The target is an HTH hxlR-type domain-containing protein.

Target sequence: MELKPELCRVDDALGIIVGKWKPIILLILLQDGTKRFSELKRRVPGITQKMLTNQLRELEKEDIIIRKVYPEVPPKVEYSISEYGKSLEPILTAMHDWGTNHTMRKNKATAE

Starting nanobody (VHH), numbered sequentially along the chain: EVQLVESGGGLVQPGGSLTLSCAASGFTFKYNIMAWYRQAPGKKRELVAGIFVTGMPNYMDSVKGRFTISRDNAKNSVYLQMNSLRAEDTAVYYCATVNLLDVILVPDYEKYILWGQGTLVTVSS

The predicted pose of the binder on its target:
């Protein structure tokens, strides 16, 4: 096994977690469990239906979330975090904690 | 029903130590930021120490090196170890909490901070 760090491996991780929507969507699913599309749209300020559809499609493509369709009229569609997607929880919570602390540090430096 | 119950307050001499505890129930503790605030008579409530979801702490300058915040997710509890206490540390100490998603998603999340009833710490000769 070659141990050289590859920028594309970092890019793969960043492609999943970079942006203002995907981390938020994942944290909702991690904390609150399975959600319908309308519930996610309501929880995320400023997201449009087109934006949310695209985000969910990309996360499903990467096997991070699971989309379940129930045979009803109209069909019920639910989204949940996959077992693989749960492995992102420590990363996402660490990023949020670090970002919050960084903002507090900047505000303190500005006030001094 | 969400509850935060503080304990461990009391009368202590300058230079002494106290450990405050806060037992939490009614929410998923591991997704909440926990904090200790204090309010001295005639003063505004101020943040003393916070502890994030991952366990990363934050302290006000005047308590750094003297106070230690910690959390135990298995016991749904947060602690404040207070050492080298001074008269100016006299206050009612409040346990406080807010959900991680509320901080992210709600512009006025401060309205959703939940508070305990407080425990009095008196530092006096």

All structures and effects on binding described here are computed, not measured.

## Trial 1: Leu100Lys

Leu100Lys places a positive charge in CDR3, where the binder's leucine rests against target His96. The substitution is predicted to be harmful, and the starting sequence remains the working design. The variant cannot be placed reliably on the target, but a flexible, charged lysine probably covers the histidine ring less well than leucine does.

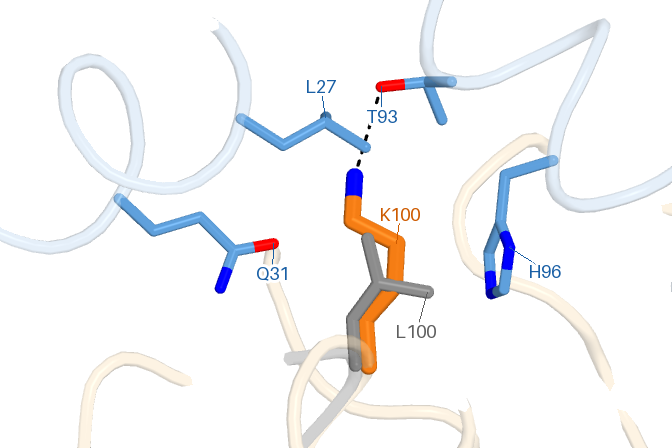
Leu100Lys is shown with the old side chain in gray, the new one in orange, and target Leu27, Gln31, Thr93 and His96 in blue. Throughout, dashed lines are the polar contacts of just the one model drawn; the text follows the consensus of the predictions, so the two can differ.

## Trial 2: Val103His

Val103His alters a CDR3 residue that only grazes target His96. It is predicted to be harmless but brings no gain, so valine stays. The histidine's contacts are uncertain; the position may simply contribute little to the interface.

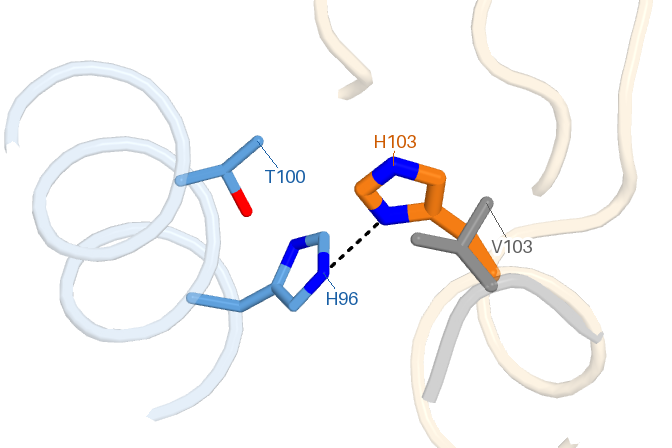
Val103His is shown beside target His96 and Thr100.

## Trial 3: Val53Ala

Val53Ala shortens a CDR2 residue that lies against target Thr93 and hydrogen bonds through its backbone to target Asp97. The variant is expected to be a weaker binder and is set aside. No dependable model of the complex emerges. Since alanine can make the same backbone bond, reduced packing against Thr93 is the likelier cause.

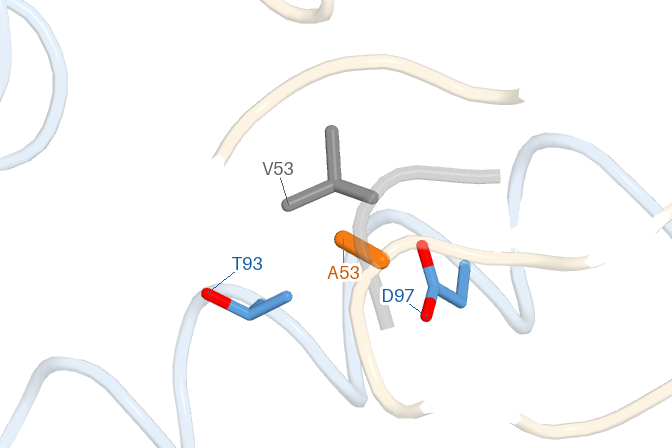
Val53Ala is shown with target Thr93 and Asp97.

## Trial 4: Met56Gln/Leu101Val

Met56Gln/Leu101Val changes two loops. Met56 in CDR2 contacts target Asp97 and Asn101, while Leu101 in CDR3 sits against target Leu27, Ile28 and Gln31. Together the substitutions are predicted to be harmful, and neither is kept. The new contacts are unresolved. Glutamine is more polar than methionine and valine has less reach than leucine, so either could weaken the packing.

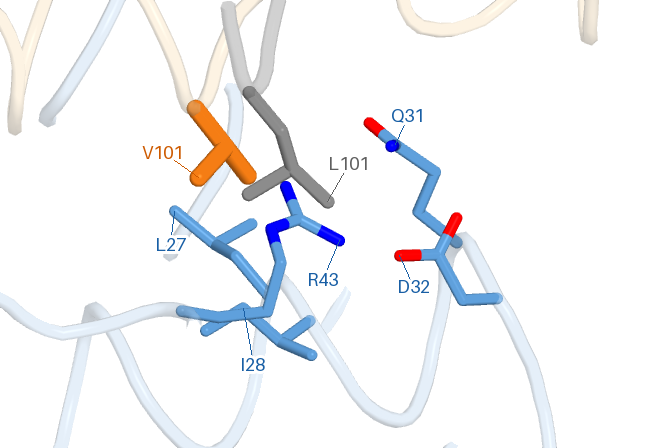
Leu101Val is shown among target Leu27, Ile28, Gln31, Asp32 and Arg43.

## Trial 5: Leu101Ser

Leu101Ser replaces the binder leucine that covers target Leu27, Ile28 and Gln31, this time with no accompanying change. A weaker binder is expected, and leucine is retained. Although the variant's placement is uncertain, a small polar serine would plausibly leave this largely hydrophobic patch of helix uncovered.

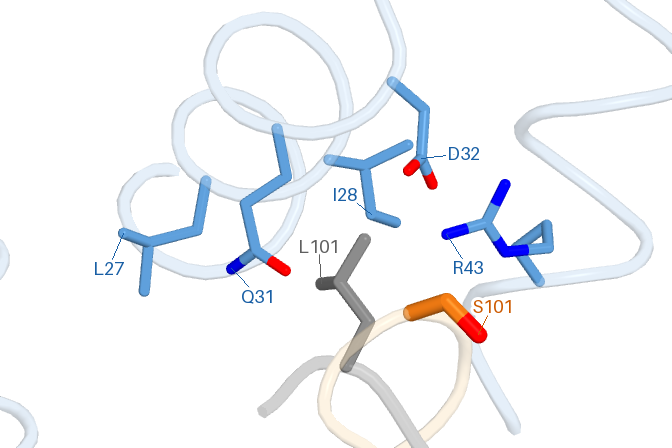
Leu101Ser is shown with target Leu27, Ile28 and Gln31 and their neighbors.

## Trial 6: Phe52Gly

Phe52Gly removes a CDR2 aromatic ring that touches target Asp97, Thr100 and Asn101. The substitution is predicted to be helpful and enters the working design. Glycine itself only brushes Asp97, but contacts appear elsewhere: binder Met56 meets target Trp98, binder Asn58 meets target Met104, and framework Asp61 rests against its salt-bridge partner, target Lys108. The bulky ring may have kept neighboring residues from settling onto the target helix.

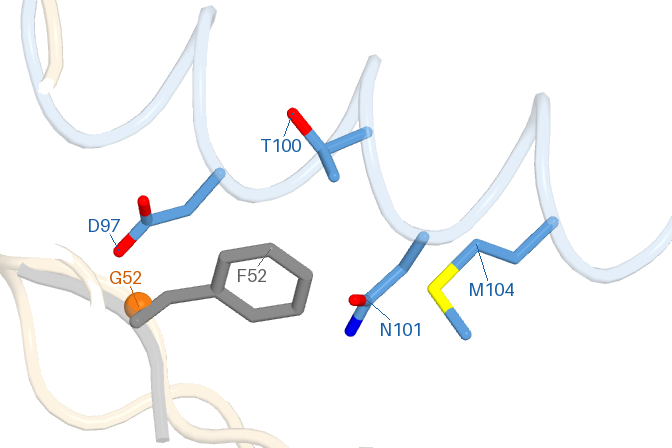
Phe52Gly is shown facing target Asp97, Thr100, Asn101 and Met104.

## Trial 7: Thr54Asp/Leu101Tyr

Thr54Asp/Leu101Tyr adds a charge to CDR2 and a ring to CDR3. Binder Thr54 contacts target Thr93, Ala94 and Asp97, bonding to the last through both backbone and side chain, and binder Leu101 covers target Leu27, Ile28 and Gln31. The pair is predicted to be very harmful and is dropped. No reliable arrangement is obtained. The new aspartate may repel Asp97 and tyrosine may crowd the leucine's site, but their effects cannot be separated.

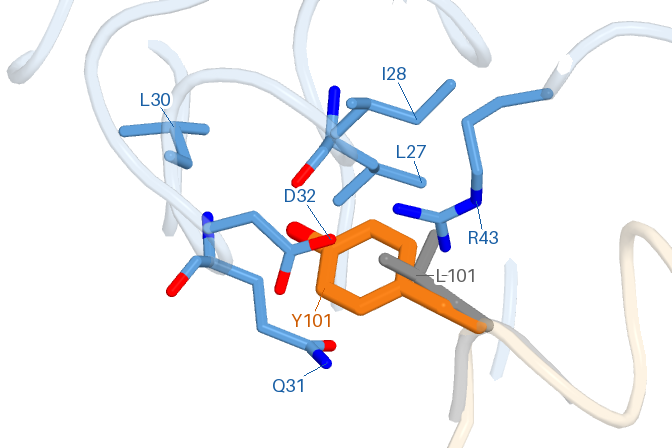
Leu101Tyr, laid onto the working design's pose, is shown near target Leu27, Ile28, Leu30 and Gln31.

## Trial 8: Tyr31Leu

Tyr31Leu exchanges an aromatic CDR1 side chain for an aliphatic one. The tyrosine lies against target Gln31 and Glu89 and hydrogen bonds to Glu89 and the backbone of target Leu30. The variant is expected to be a much weaker binder, so the working design stands. Leucine's contacts cannot be assigned, but losing both the flat ring and its hydroxyl is a likely explanation.

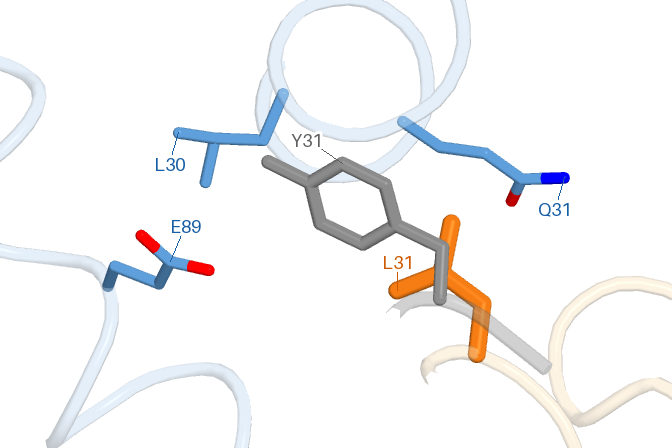
Tyr31Leu is shown with target Leu30, Gln31 and Glu89.

## Trial 9: Tyr31Asn

Tyr31Asn puts a small amide in place of the same tyrosine, which reaches target Leu30, Gln31 and Glu89. This is predicted to be harmful and is not adopted. The bound geometry is unclear. Asparagine can form hydrogen bonds, but it probably lacks the reach and surface of an aromatic ring.

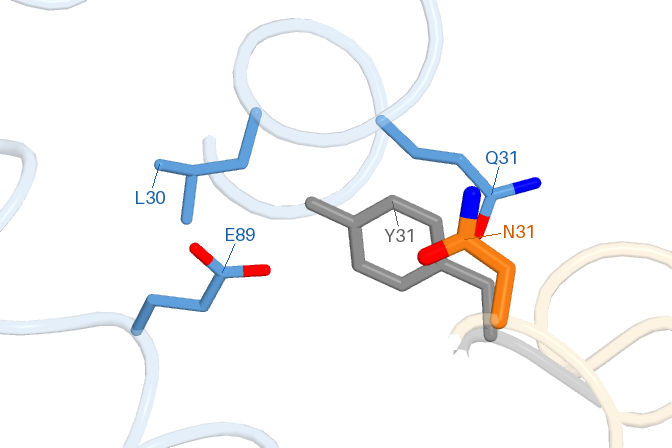
Tyr31Asn is shown beside target Leu30, Gln31 and Glu89.

## Trial 10: Asn99Gln/Leu100Ser

Asn99Gln/Leu100Ser alters adjacent CDR3 residues: the asparagine hydrogen bonds to target Gln31, and the leucine leans on target His96. A far weaker binder is expected, and both original residues stay. The complex is not modelled with confidence. A longer amide could misalign the hydrogen bond, and serine could give up the packing on His96, though neither effect is isolated.

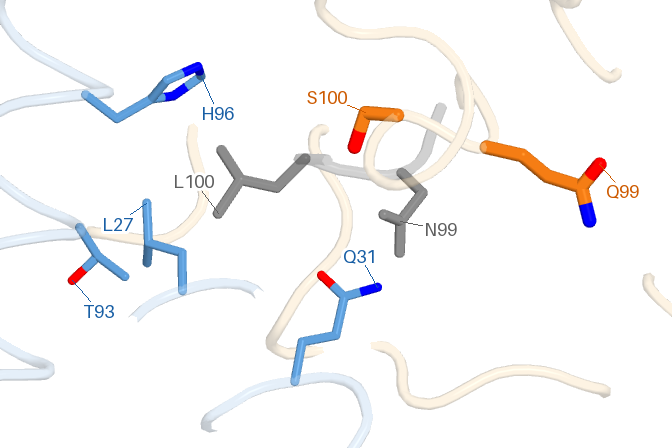
Asn99Gln/Leu100Ser, overlaid on the working design's pose, is shown with target Leu27, Gln31, Thr93 and His96.

## Trial 11: Asn99Pro

Asn99Pro removes the binder amide that bonds to target Gln31. The substitution is predicted to be harmful and is discarded. Without a trustworthy structure the cause remains an inference: proline cannot supply that side-chain bond, and its ring may also distort CDR3.

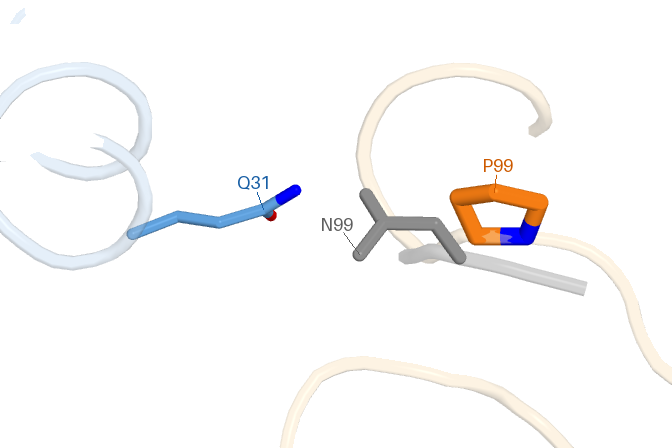
Asn99Pro is shown next to target Gln31.

## Trial 12: Val53Gln/Met56Tyr

Val53Gln/Met56Tyr enlarges two CDR2 side chains. The valine touches target Thr93 and makes a backbone bond to target Asp97, while the methionine lies along target Asp97, Trp98 and Asn101. The combination is predicted to be strongly harmful, leaving the working design unchanged. Where the new residues sit is uncertain. Extra bulk at either position may prevent the loop from approaching the helix closely.

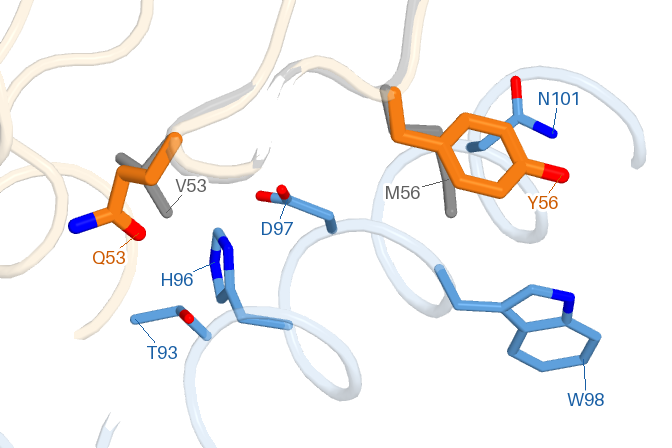
Val53Gln/Met56Tyr is shown with target Thr93, His96, Asp97, Trp98 and Asn101.

## Trial 13: Tyr31Trp

Tyr31Trp substitutes a larger ring system for the CDR1 tyrosine, which contacts target Gln31 and hydrogen bonds to target Leu30 and Glu89. The variant is expected to be a stronger binder and becomes the working design. Tryptophan loses those hydrogen bonds but spreads across target Leu30, Gln31, Glu89 and Thr93. Taken with the leucine and asparagine variants, this suggests that a broad aromatic surface matters more here than the hydroxyl.

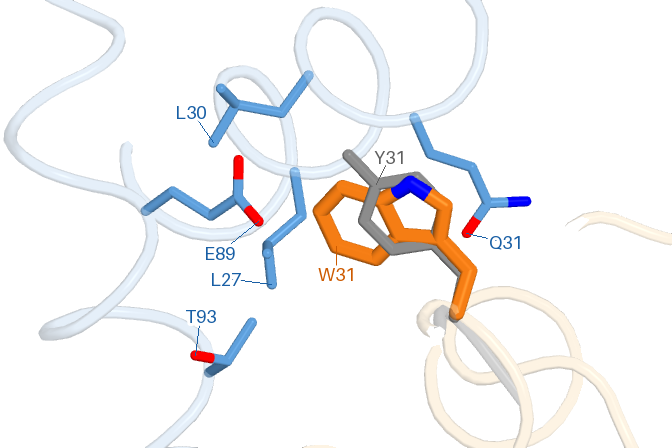
Tyr31Trp is shown among target Leu27, Leu30, Gln31, Glu89 and Thr93.

## Trial 14: Thr54Ala/Pro57Thr

Thr54Ala/Pro57Thr changes two CDR2 residues. The original threonine sits against target Thr93, Ala94 and Asp97, with backbone and side-chain bonds to Asp97, and the proline's backbone bonds to target Asn101. The pair is predicted to be helpful, and both substitutions are carried forward.

Binder Ala54 keeps the packing and backbone bond despite losing the hydroxyl, and binder Thr57 preserves the bond to Asn101. The backbones of binder Gly55 and Met56 now also bond to Asp97, and Met56 reaches Ala94. A smaller side chain, release of the proline's constraint, or both may let the loop close around the aspartate.

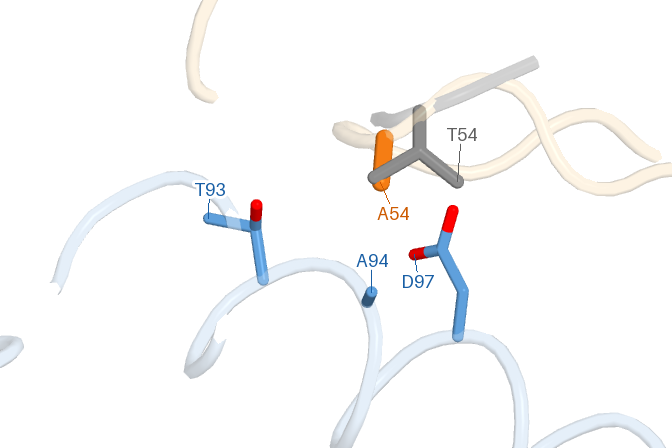
Thr54Ala is shown with target Thr93, Ala94 and Asp97.

## Trial 15: Asn99His

Asn99His introduces an imidazole ring where the binder's asparagine hydrogen bonds to target Gln31. The result is expected to be a weaker binder, so asparagine remains. Histidine still bonds to Gln31 and also presses against it, so the contacts do not explain the outcome.

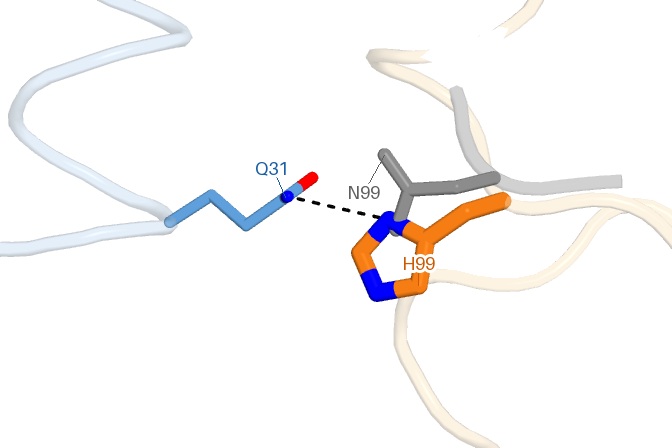
Asn99His is shown beside target Gln31.

## Trial 16: Leu101Trp

Leu101Trp enlarges the CDR3 side chain that covers target Leu27, Ile28 and Gln31. It is predicted to be very harmful and is not kept. Tryptophan touches the same residues and adds a hydrogen bond to Gln31, but binder Asn99 loses its own bond to that residue. Binder Leu105 also leaves Ile28 and gains contact with target Pro45. The large ring appears to fit only by disturbing the rest of CDR3.

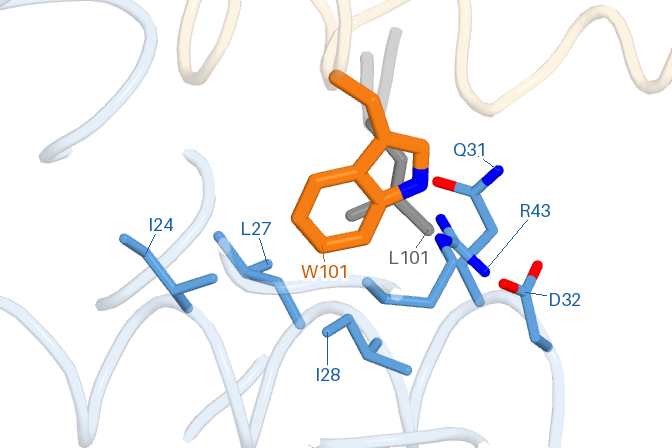
Leu101Trp is shown among target Ile24, Leu27, Ile28, Gln31, Asp32 and Arg43.

## The final design

The best design in the series carries Tyr31Trp/Phe52Gly/Thr54Ala/Pro57Thr. It is expected to be a much stronger binder than the starting nanobody, and its interface is modelled with moderate confidence.

Final sequence: EVQLVESGGGLVQPGGSLTLSCAASGFTFKWNIMAWYRQAPGKKRELVAGIGVAGMTNYMDSVKGRFTISRDNAKNSVYLQMNSLRAEDTAVYYCATVNLLDVILVPDYEKYILWGQGTLVTVSS

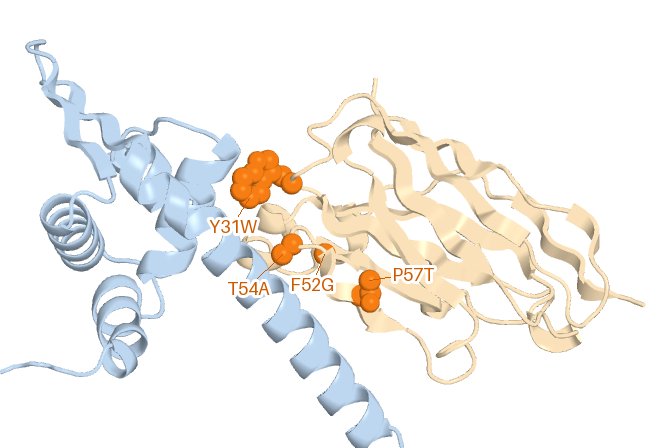
The whole final complex is shown with the target in pale blue, the binder in pale orange, and side chains that differ from the start as orange spheres.

## What the predictions favor

In CDR1, the predictions favor a broad aromatic residue at position 31, with tryptophan spanning target Leu30, Gln31, Glu89 and Thr93. In CDR2, they favor a compact loop that presents its backbone to target Asp97 and Asn101: glycine at 52, valine at 53, and alanine at 54 together with threonine at 57. Binder Met56 lies against target Ala94, Asp97 and Trp98, although it is never varied alone.

In CDR3, the preferred residues are asparagine at 99, bonding to target Gln31, and medium-sized hydrophobic leucines at 100 and 101, covering target His96 and the patch around target Leu27 and Ile28. Binder Ile104 and Leu105 extend this surface, and binder Lys30 and Asp61 form salt bridges with target Glu89 and Lys108, respectively, but these positions are untested.

The predictions argue against smaller, nonaromatic residues at binder position 31, a phenyl ring at 52, trimming 53 to alanine, proline or histidine at 99, lysine at 100, and either a small polar residue or a large ring at 101. On the weaker evidence of paired substitutions, they also discourage a negative charge at 54 and added bulk at 53 or 56.